# A Minibinder for a Bacterial Rieske Domain

The surface our binder covers is a patch of loops and short strands on a bacterial Rieske domain-containing protein. At its centre is a loop carrying proline, cysteine and histidine, with charged side chains on either flank.

Here is the target: MWTRKMIRGMKIPRGEGQIEGGSGMGRVSAGNKLNEGEMRVLDIEGTKVSIAAAGGSLYAFDDACTHMGCSLGEGQLEGTTVTCPCHGSQFDVTSGAVIRGPAQQPVRVRSVQIEGDDLLVES

And here is the starting binder: MTIDEAMREFVRLARKEYPNPMEAVYRFGRLPRPGLSPDEDREFRALFYFLVENDVNFQEYFRRLQ

Computed backbone of the complex, before any changes:
Amino acid sequence: MWTRKMIRGMKIPRGEGQIEGGSGMGRVSAGNKLNEGEMRVLDIEGTKVSIAAAGGSLYAFDDACTHMGCSLGEGQLEGTTVTCPCHGSQFDVTSGAVIRGPAQQPVRVRSVQIEGDDLLVES
Amino acid sequence: MTIDEAMREFVRLARKEYPNPMEAVYRFGRLPRPGLSPDEDREFRALFYFLVENDVNFQEYFRRLQ
Repeated sequence: MWTRKMIRGMKIPRGEGQIEGGSGMGRVSAGNKLNEGEMRVLDIEGTKVSIAAAGGSLYAFDDACTHMGCSLGEGQLEGTTVTCPCHGSQFDVTSGAVIRGPAQQPVRVRSVQIEGDDLLVES
Repeated sequence: MTIDEAMREFVRLARKEYPNPMEAVYRFGRLPRPGLSPDEDREFRALFYFLVENDVNFQEYFRRLQ
């Protein structure tokens, strides 16, 4: 009795994948699932982008805190509020708005959606 | 007060409620901390602002302590 493992070593690529308009969206593997309150930092075409799971939705935003560039994805997410671990700036992940300084500028929010095993993220 | 003295006192007050002082950073400003007296809470808040004004990086500081 042969296992599925021996048979699954072969893959036949399906010609080209679907191509959207080309500009504005990056595609990355979704990786492990995100549970509520978790974040992950991804590299989308050379830019670090945080993905946050909050309220049953995914949100994407630039990972660099607007205060001094610390990684927001390494901080804490509670509800829709992310707290930067360096100086405690807080942002609303749904809009990028500053909730609490010392940061004074919003973070860029990007669209994100799940497509199969991939994430499509505005670039 | 020096930055080092402020940081040691910040950690001491943070640890009255949180074994990990980063939790005190994340939750700062939400509710009064029930493990602190009113005077201690005022001191804790003053220390936080002092450290932030002097660009102390909490994440980096606590990584070095481990």

Every structure and binding outcome here is a computed prediction, not a measurement. The binder has 66 residues, and every target residue we name is numbered higher than that. Each round edits the running best, initially the starting design.

## The strands and the central loop

Round 1 is Glu23Arg/Tyr26Gly/Phe58Leu. On the binder's second helix, Glu23 hydrogen-bonds to target Gln76, and Tyr26 lies across Gly75, Gln76, Thr83 and Pro85. Phe58, on the fourth helix, rests against Cys86 and His87 and shares a backbone hydrogen bond with Cys86. Predicted binding is greatly reduced, and the binder has no reliable placement. Glycine removes a broad aromatic surface and tends to loosen helices, making it a plausible cause.

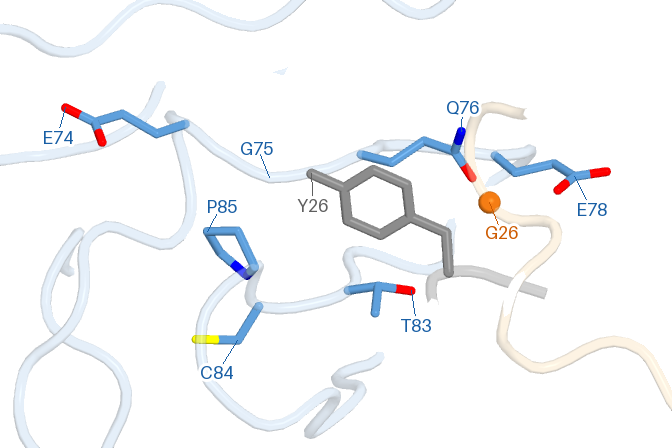
Tyr26Gly on the earlier pose near Gln76 and Pro85, with the old side chain gray, the new residue orange and target residues blue. The close-ups each come from a single predicted structure, whose polar contacts are dashed; only those that persist from model to model count as bonds in the text.

Round 2 tries Tyr26Ser/Phe28Arg/Arg30Tyr/Val52Ser. Beyond the tyrosine, loop residue Phe28 meets target Arg100 through packing and a backbone hydrogen bond, Arg30 forms a salt bridge with Glu78, and third-helix Val52 touches Pro102. The variant ranks far worse. No convincing complex emerges, perhaps because so many supports change together.

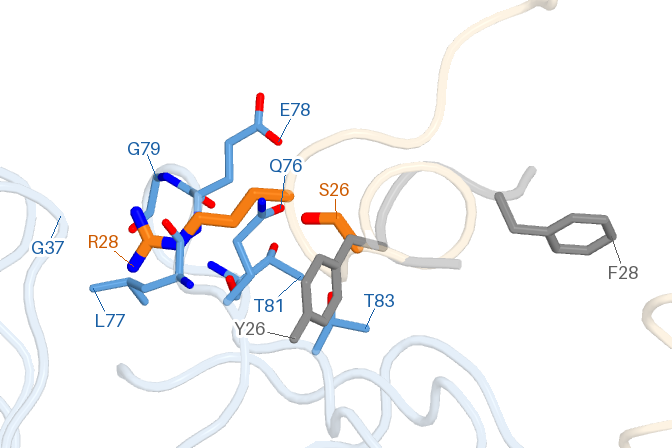
Tyr26Ser/Phe28Arg on the earlier pose, near Gln76, Glu78 and Thr83.

Round 3 brings Met22Arg/Glu23Gln/Phe58Met/Arg63Lys. Met22 leans on target Pro85, Glu23 and Phe58 hold Gln76 and the central loop, and Arg63 has no steady partner. Predicted binding is essentially unchanged, so the starting design stays. Gln23 keeps the hydrogen bond, Met58 touches Cys86, Lys63 pairs with Glu74, and Asp55 reaches Met68. These gains may offset the contacts lost at binder positions 22, 27 and 28.

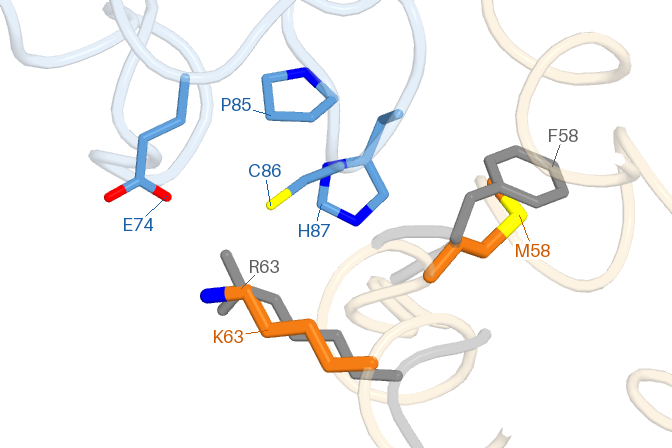
Phe58Met/Arg63Lys beside Glu74, Cys86 and His87.

Round 4 is Met22Val/Val25Tyr/Val56Thr. Met22 covers target Pro85, Val25 grazes Gly88 and Arg100, and the loop backbone at Val56 hydrogen-bonds to His87. Computed binding goes down sharply. The pose is uncertain, but tyrosine may be too bulky so near the central loop.

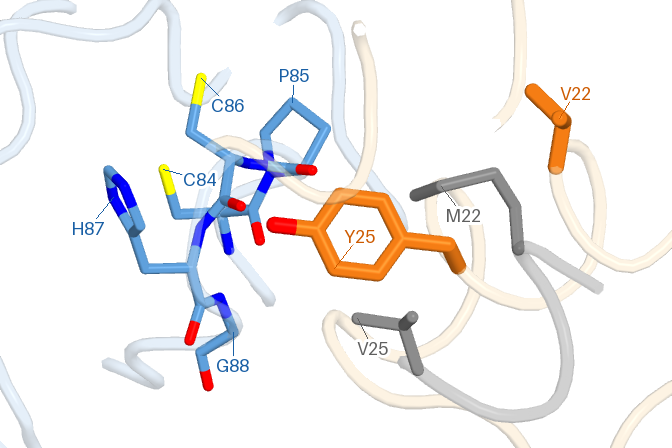
Met22Val/Val25Tyr on the earlier pose, near Pro85 and Gly88.

Round 5, Glu23Asp/Tyr26Trp/Arg27Tyr, changes the helix face over the target's strands, including Arg27's salt bridge to Glu78. Predicted affinity is much lower, with no dependable pose. A shorter acid, a larger ring and a lost positive charge could each spoil the fit.

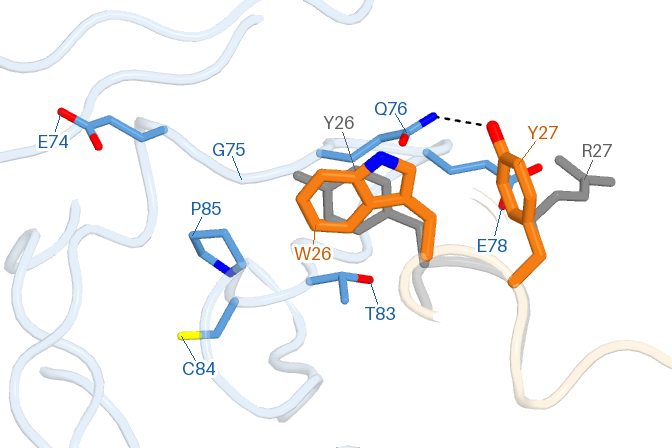
Tyr26Trp/Arg27Tyr beside Gln76, Glu78 and Pro85.

Round 6 makes Phe28Ile/Pro34Glu/Asn57Asp in the binder's loops. Phe28 contacts target Arg100, Pro34 has no regular partner, and Asn57 sits against Cys86. This ranks far worse and cannot be placed reliably. One possibility is that a negative charge is unwelcome beside Cys86.

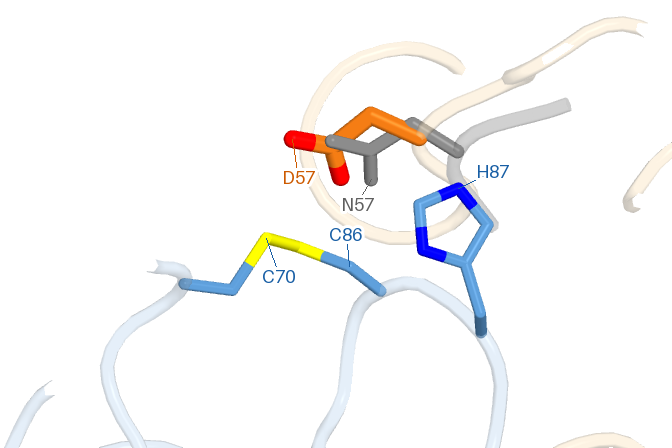
Asn57Asp beside Cys70, Cys86 and His87.

Round 7 combines Tyr26Met/Phe28Trp/Phe58Tyr/Gln59Val. Along with the aromatic contacts we have met, it changes Gln59, which hydrogen-bonds to target Glu74 and holds Pro85 by packing and a backbone bond. The set is predicted to weaken binding greatly. Without a trustworthy structure, we cannot separate the causes.

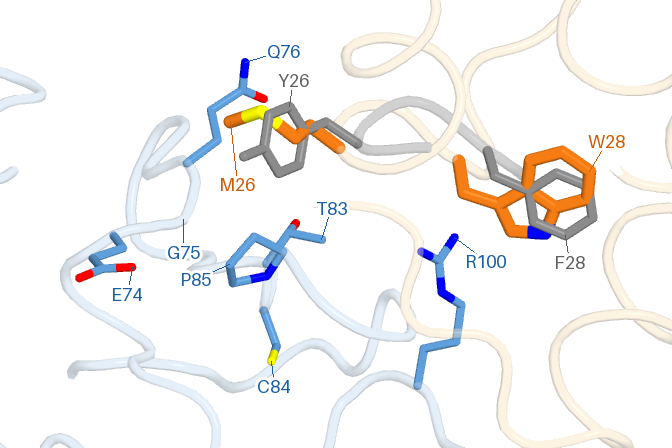
Tyr26Met/Phe28Trp on the earlier pose, near Pro85 and Arg100.

## The acidic flank and the histidine side

Round 8 is Arg27Asn/Val56Met/Phe58Ile, at residues that engage target Glu78, His87 and Cys86. Predicted binding is strongly reduced, and the pose is unresolved. Asparagine cannot form a salt bridge, and branched isoleucine may sit awkwardly against the central loop.

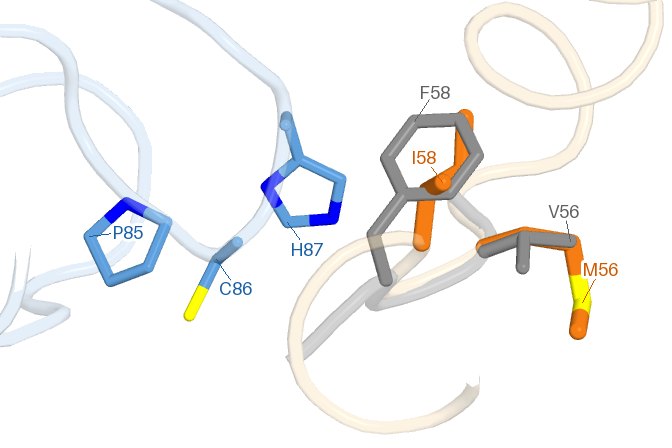
Val56Met/Phe58Ile on the earlier pose, near Cys86 and His87.

Round 9 uses Arg30Ser/Val56Ala/Arg63Ala. Arg30 pairs with target Glu78, Val56 bonds to His87, and Arg63 lacks a steady contact. Computed binding goes far down, leaving no clear docking position. Losing the Glu78 pairing may matter, and valine may help shape its own loop.

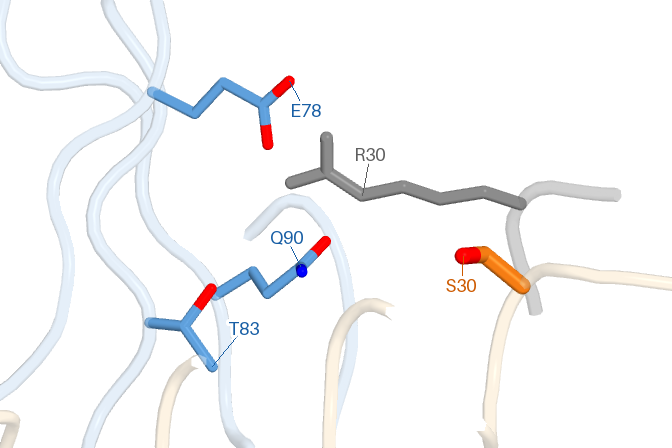
Arg30Ser on the earlier pose, near Glu78, Thr83 and Gln90.

Round 10 tests Val25Tyr/Tyr26Asn/Asp55Val/Arg63Tyr. Of these, only Tyr26 is firmly engaged, while Asp55 brushes target His67, Met68 and His87. The design ranks far worse, with no credible pose. Added bulk at 25 and lost aromatic packing at 26 are again suspects.

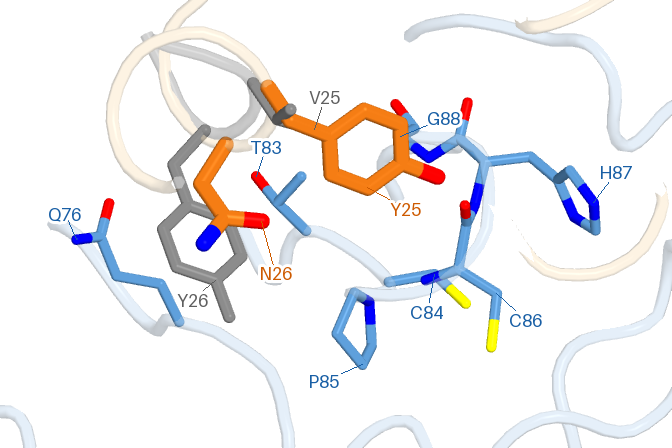
Val25Tyr/Tyr26Asn on the earlier pose, near Thr83, Pro85 and Gly88.

Round 11, Arg27Tyr/Arg30Lys/Asn57Asp, replaces both partners of target Glu78 and the asparagine against Cys86. Predicted affinity is far lower, and the placement is doubtful. Lysine preserves a charge, but apparently that is insufficient in this combination.

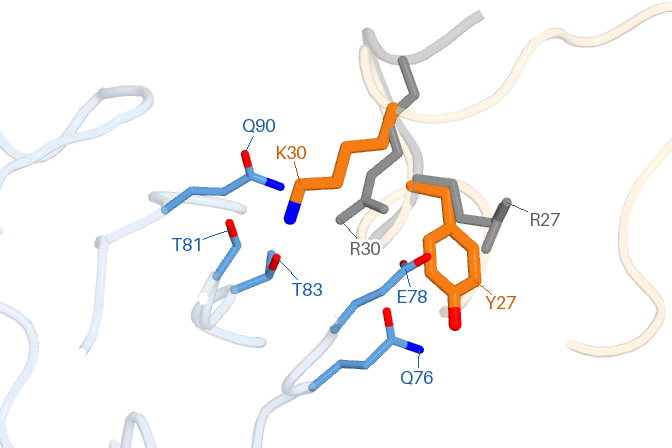
Arg27Tyr/Arg30Lys on the earlier pose, near Gln76 and Glu78.

Round 12 is Glu23Asp/Val52Thr/Asp55Glu/Val56Leu, at residues facing target Gln76, Pro102, Met68 and His87 respectively. Predicted binding is reduced. No firm pose explains why, though the preserved charges suggest that length, shape or polarity matters.

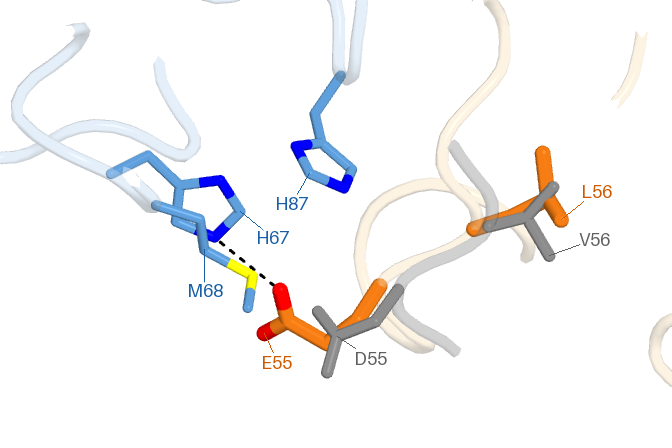
Asp55Glu/Val56Leu beside His67, Met68 and His87.

Round 13 introduces Val25Ile/Arg27Leu/Phe58Arg/Arg63Tyr. Arg27 holds target Glu78 and Phe58 covers Cys86 and His87, while the other two make little contact. It ranks far worse and finds no settled position. Removing a salt bridge while putting charge into a packing site is probably costly.

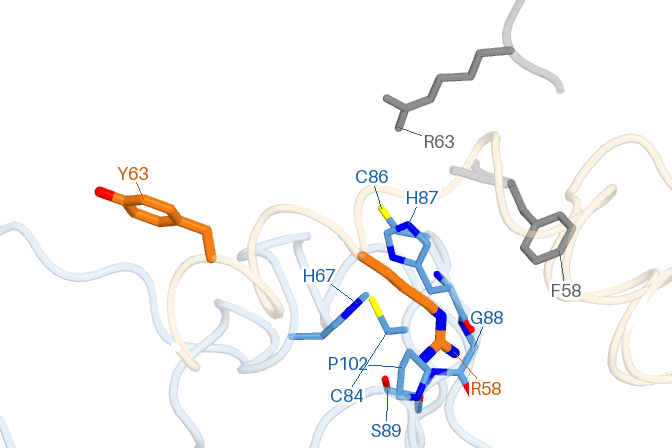
Phe58Arg/Arg63Tyr on the earlier pose, near Cys86, His87 and Pro102.

## Around target Arg100, Pro85 and Cys86

Round 14 is Met22Gln/Phe28Ile/Gly29Asp/Phe44Leu. Met22 rests on target Pro85, Phe28 holds Arg100, Gly29 skims that arginine, and Phe44 has no steady target contact. Predicted binding is improved, and all four edits enter the running best.

Gln22 now hydrogen-bonds to the Pro85 backbone, and Asp29 lies against Arg100 in a salt bridge. Ile28 only grazes Arg100, Leu44 remains unengaged, and Phe58 leaves His87. The new polar contacts plausibly outweigh the lost packing, although no edit is tested alone.

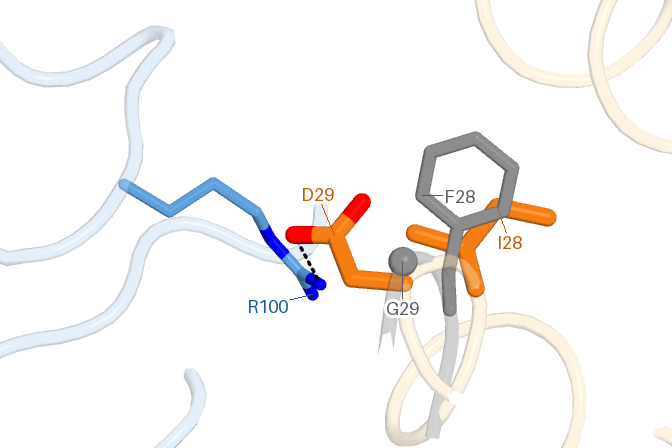
Phe28Ile/Gly29Asp beside Arg100.

Round 15 tries Glu23Gln/Arg27Glu/Asp55Ser/Asn57Asp. In the running best, these residues contact target Gln76, Glu78, Met68 and Cys86 respectively. Computed binding goes down. Gln23 and Asp57 keep their partners, but Glu27 loses Glu78 and Ser55 merely brushes His87. Gln22's hydrogen bond also disappears, as does a salt bridge that Arg63 makes to Glu74 in the running best. Repulsion between Glu27 and Glu78 is a likely contributor.

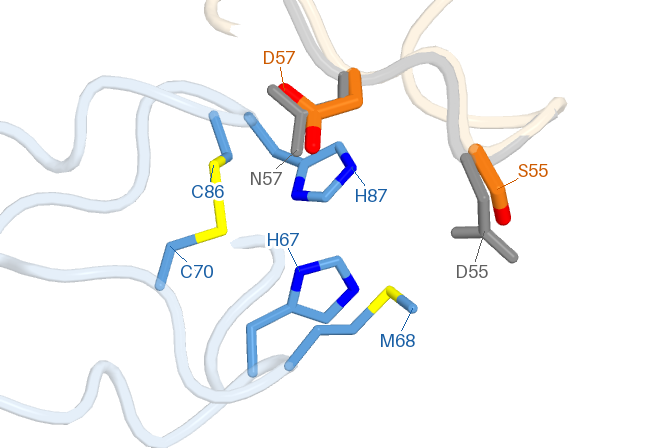
Asp55Ser/Asn57Asp beside Met68, Cys86 and His87.

Round 16 brings Phe48Glu/Val56Ile/Gln59Arg/Arg63Trp. Phe48 lightly touches target His87 and Val56 bonds to it, while Gln59 and Arg63 share Glu74. Predicted affinity is much lower, with no reliable complex. Larger side chains may disrupt the way Gln59 links Glu74 to the central loop.

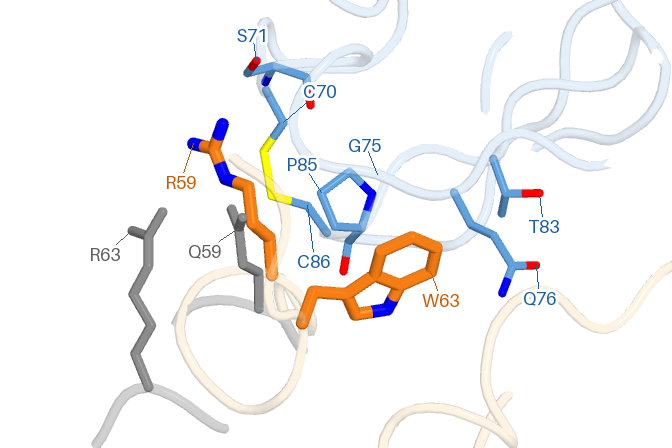
Gln59Arg/Arg63Trp on the earlier pose, near Gly75, Pro85 and Cys86.

Round 17 is Glu23Val/Ile28Val/Asn57His. Glu23 bonds to target Gln76, Ile28 grazes Arg100, and Asn57 touches Cys86. The variant ranks worse. Val28 and His57 keep similar contacts, but Val23 loses Gln76. Elsewhere, new contacts form with Gln90, Arg100 and His87, while Val56 loses its hydrogen bond and Tyr26 and Asp29 shed some packing. The missing hydrogen bonds may tip the balance.

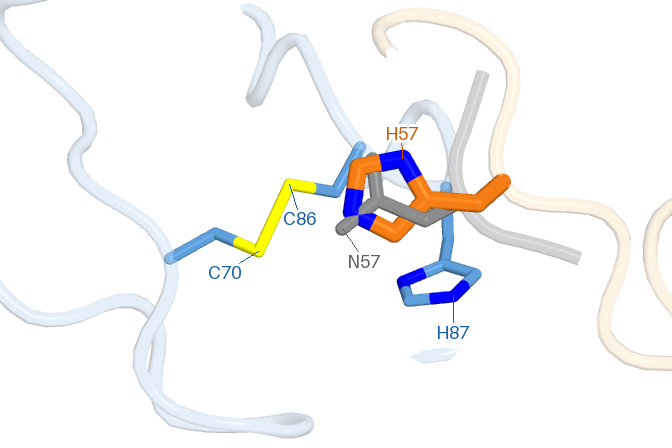
Asn57His beside Cys70, Cys86 and His87.

Round 18 makes Glu9Arg/Glu23Gln/Asn57Ser. Glu9, on the first helix, has no steady target contact, while Glu23 meets Gln76 and Asn57 meets Cys86. This is predicted to strengthen binding greatly, and all three edits are carried forward.

Gln23 and Ser57 keep the same partners, and Arg9 gains none. Val52 now reaches His87, while Phe58 stops packing against Cys86. Such modest shifts do not explain so large a gain. Serine may fit more easily, or shedding negative charge may suit the target's acidic flank. Gln23 also appears in rounds 3 and 15 without improvement, so we cannot credit it alone.

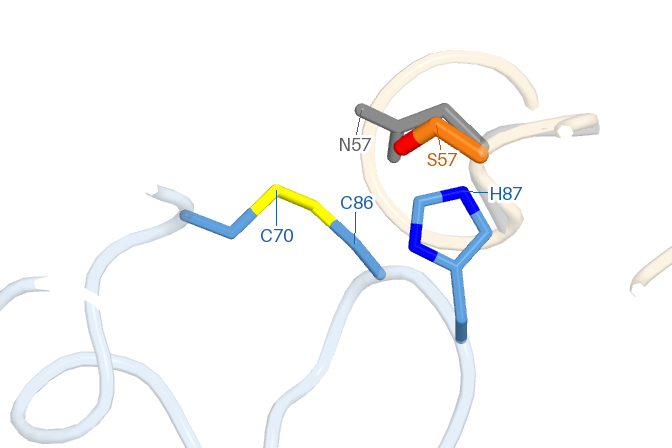
Asn57Ser beside Cys70, Cys86 and His87.

Round 19 tests Val25Gln/Asp55Ile/Ser57Phe. Val25's backbone now hydrogen-bonds to target Arg100, Asp55 rests on Met68, and Ser57 touches Cys86. Predicted binding is greatly reduced, and the pose becomes uncertain. Crowding at 25 or 57 is a reasonable guess.

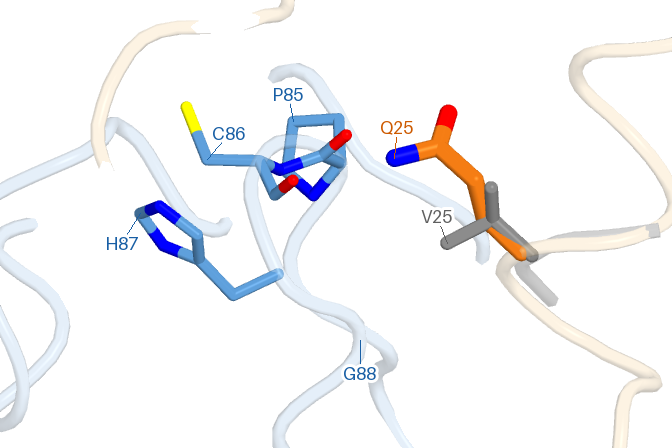
Val25Gln on the earlier pose, near Pro85, His87 and Gly88.

## The whole interface

The overall best comes from round 18. It carries Glu9Arg/Met22Gln/Glu23Gln/Phe28Ile/Gly29Asp/Phe44Leu/Asn57Ser, ranks far better than the start, and has a confidently modelled interface.

Its sequence is: MTIDEAMRRFVRLARKEYPNPQQAVYRIDRLPRPGLSPDEDRELRALFYFLVENDVSFQEYFRRLQ

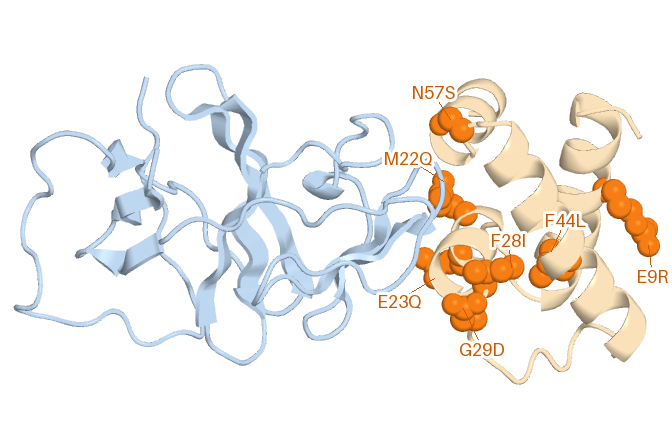
The final complex, with the target pale blue, the binder pale orange and side chains that differ from the start as orange spheres.

So what does this target want? At the centre, the predictions favor hydrogen bonds to its loop: Gln22 and the Gln59 backbone to Pro85, the Phe58 backbone to Cys86, and the Val56 backbone to His87. For packing, they favor Tyr26 across the strands, Val52 against His87 and Pro102, Asp55 at Met68, and small side chains at 25 and 57.

Around the rim, they favor complementary partners: Arg27 and Arg30 for Glu78, Gln59 and a positive residue at 63 for Glu74, Asp29 for Arg100, and a long hydrogen-bonding side chain at 23 for Gln76.

They disfavor replacing Tyr26, Val56 or either arginine facing Glu78, enlarging Val25, and putting aspartate or a ring at 57. Because every round changes several residues, each preference is an inference from combinations.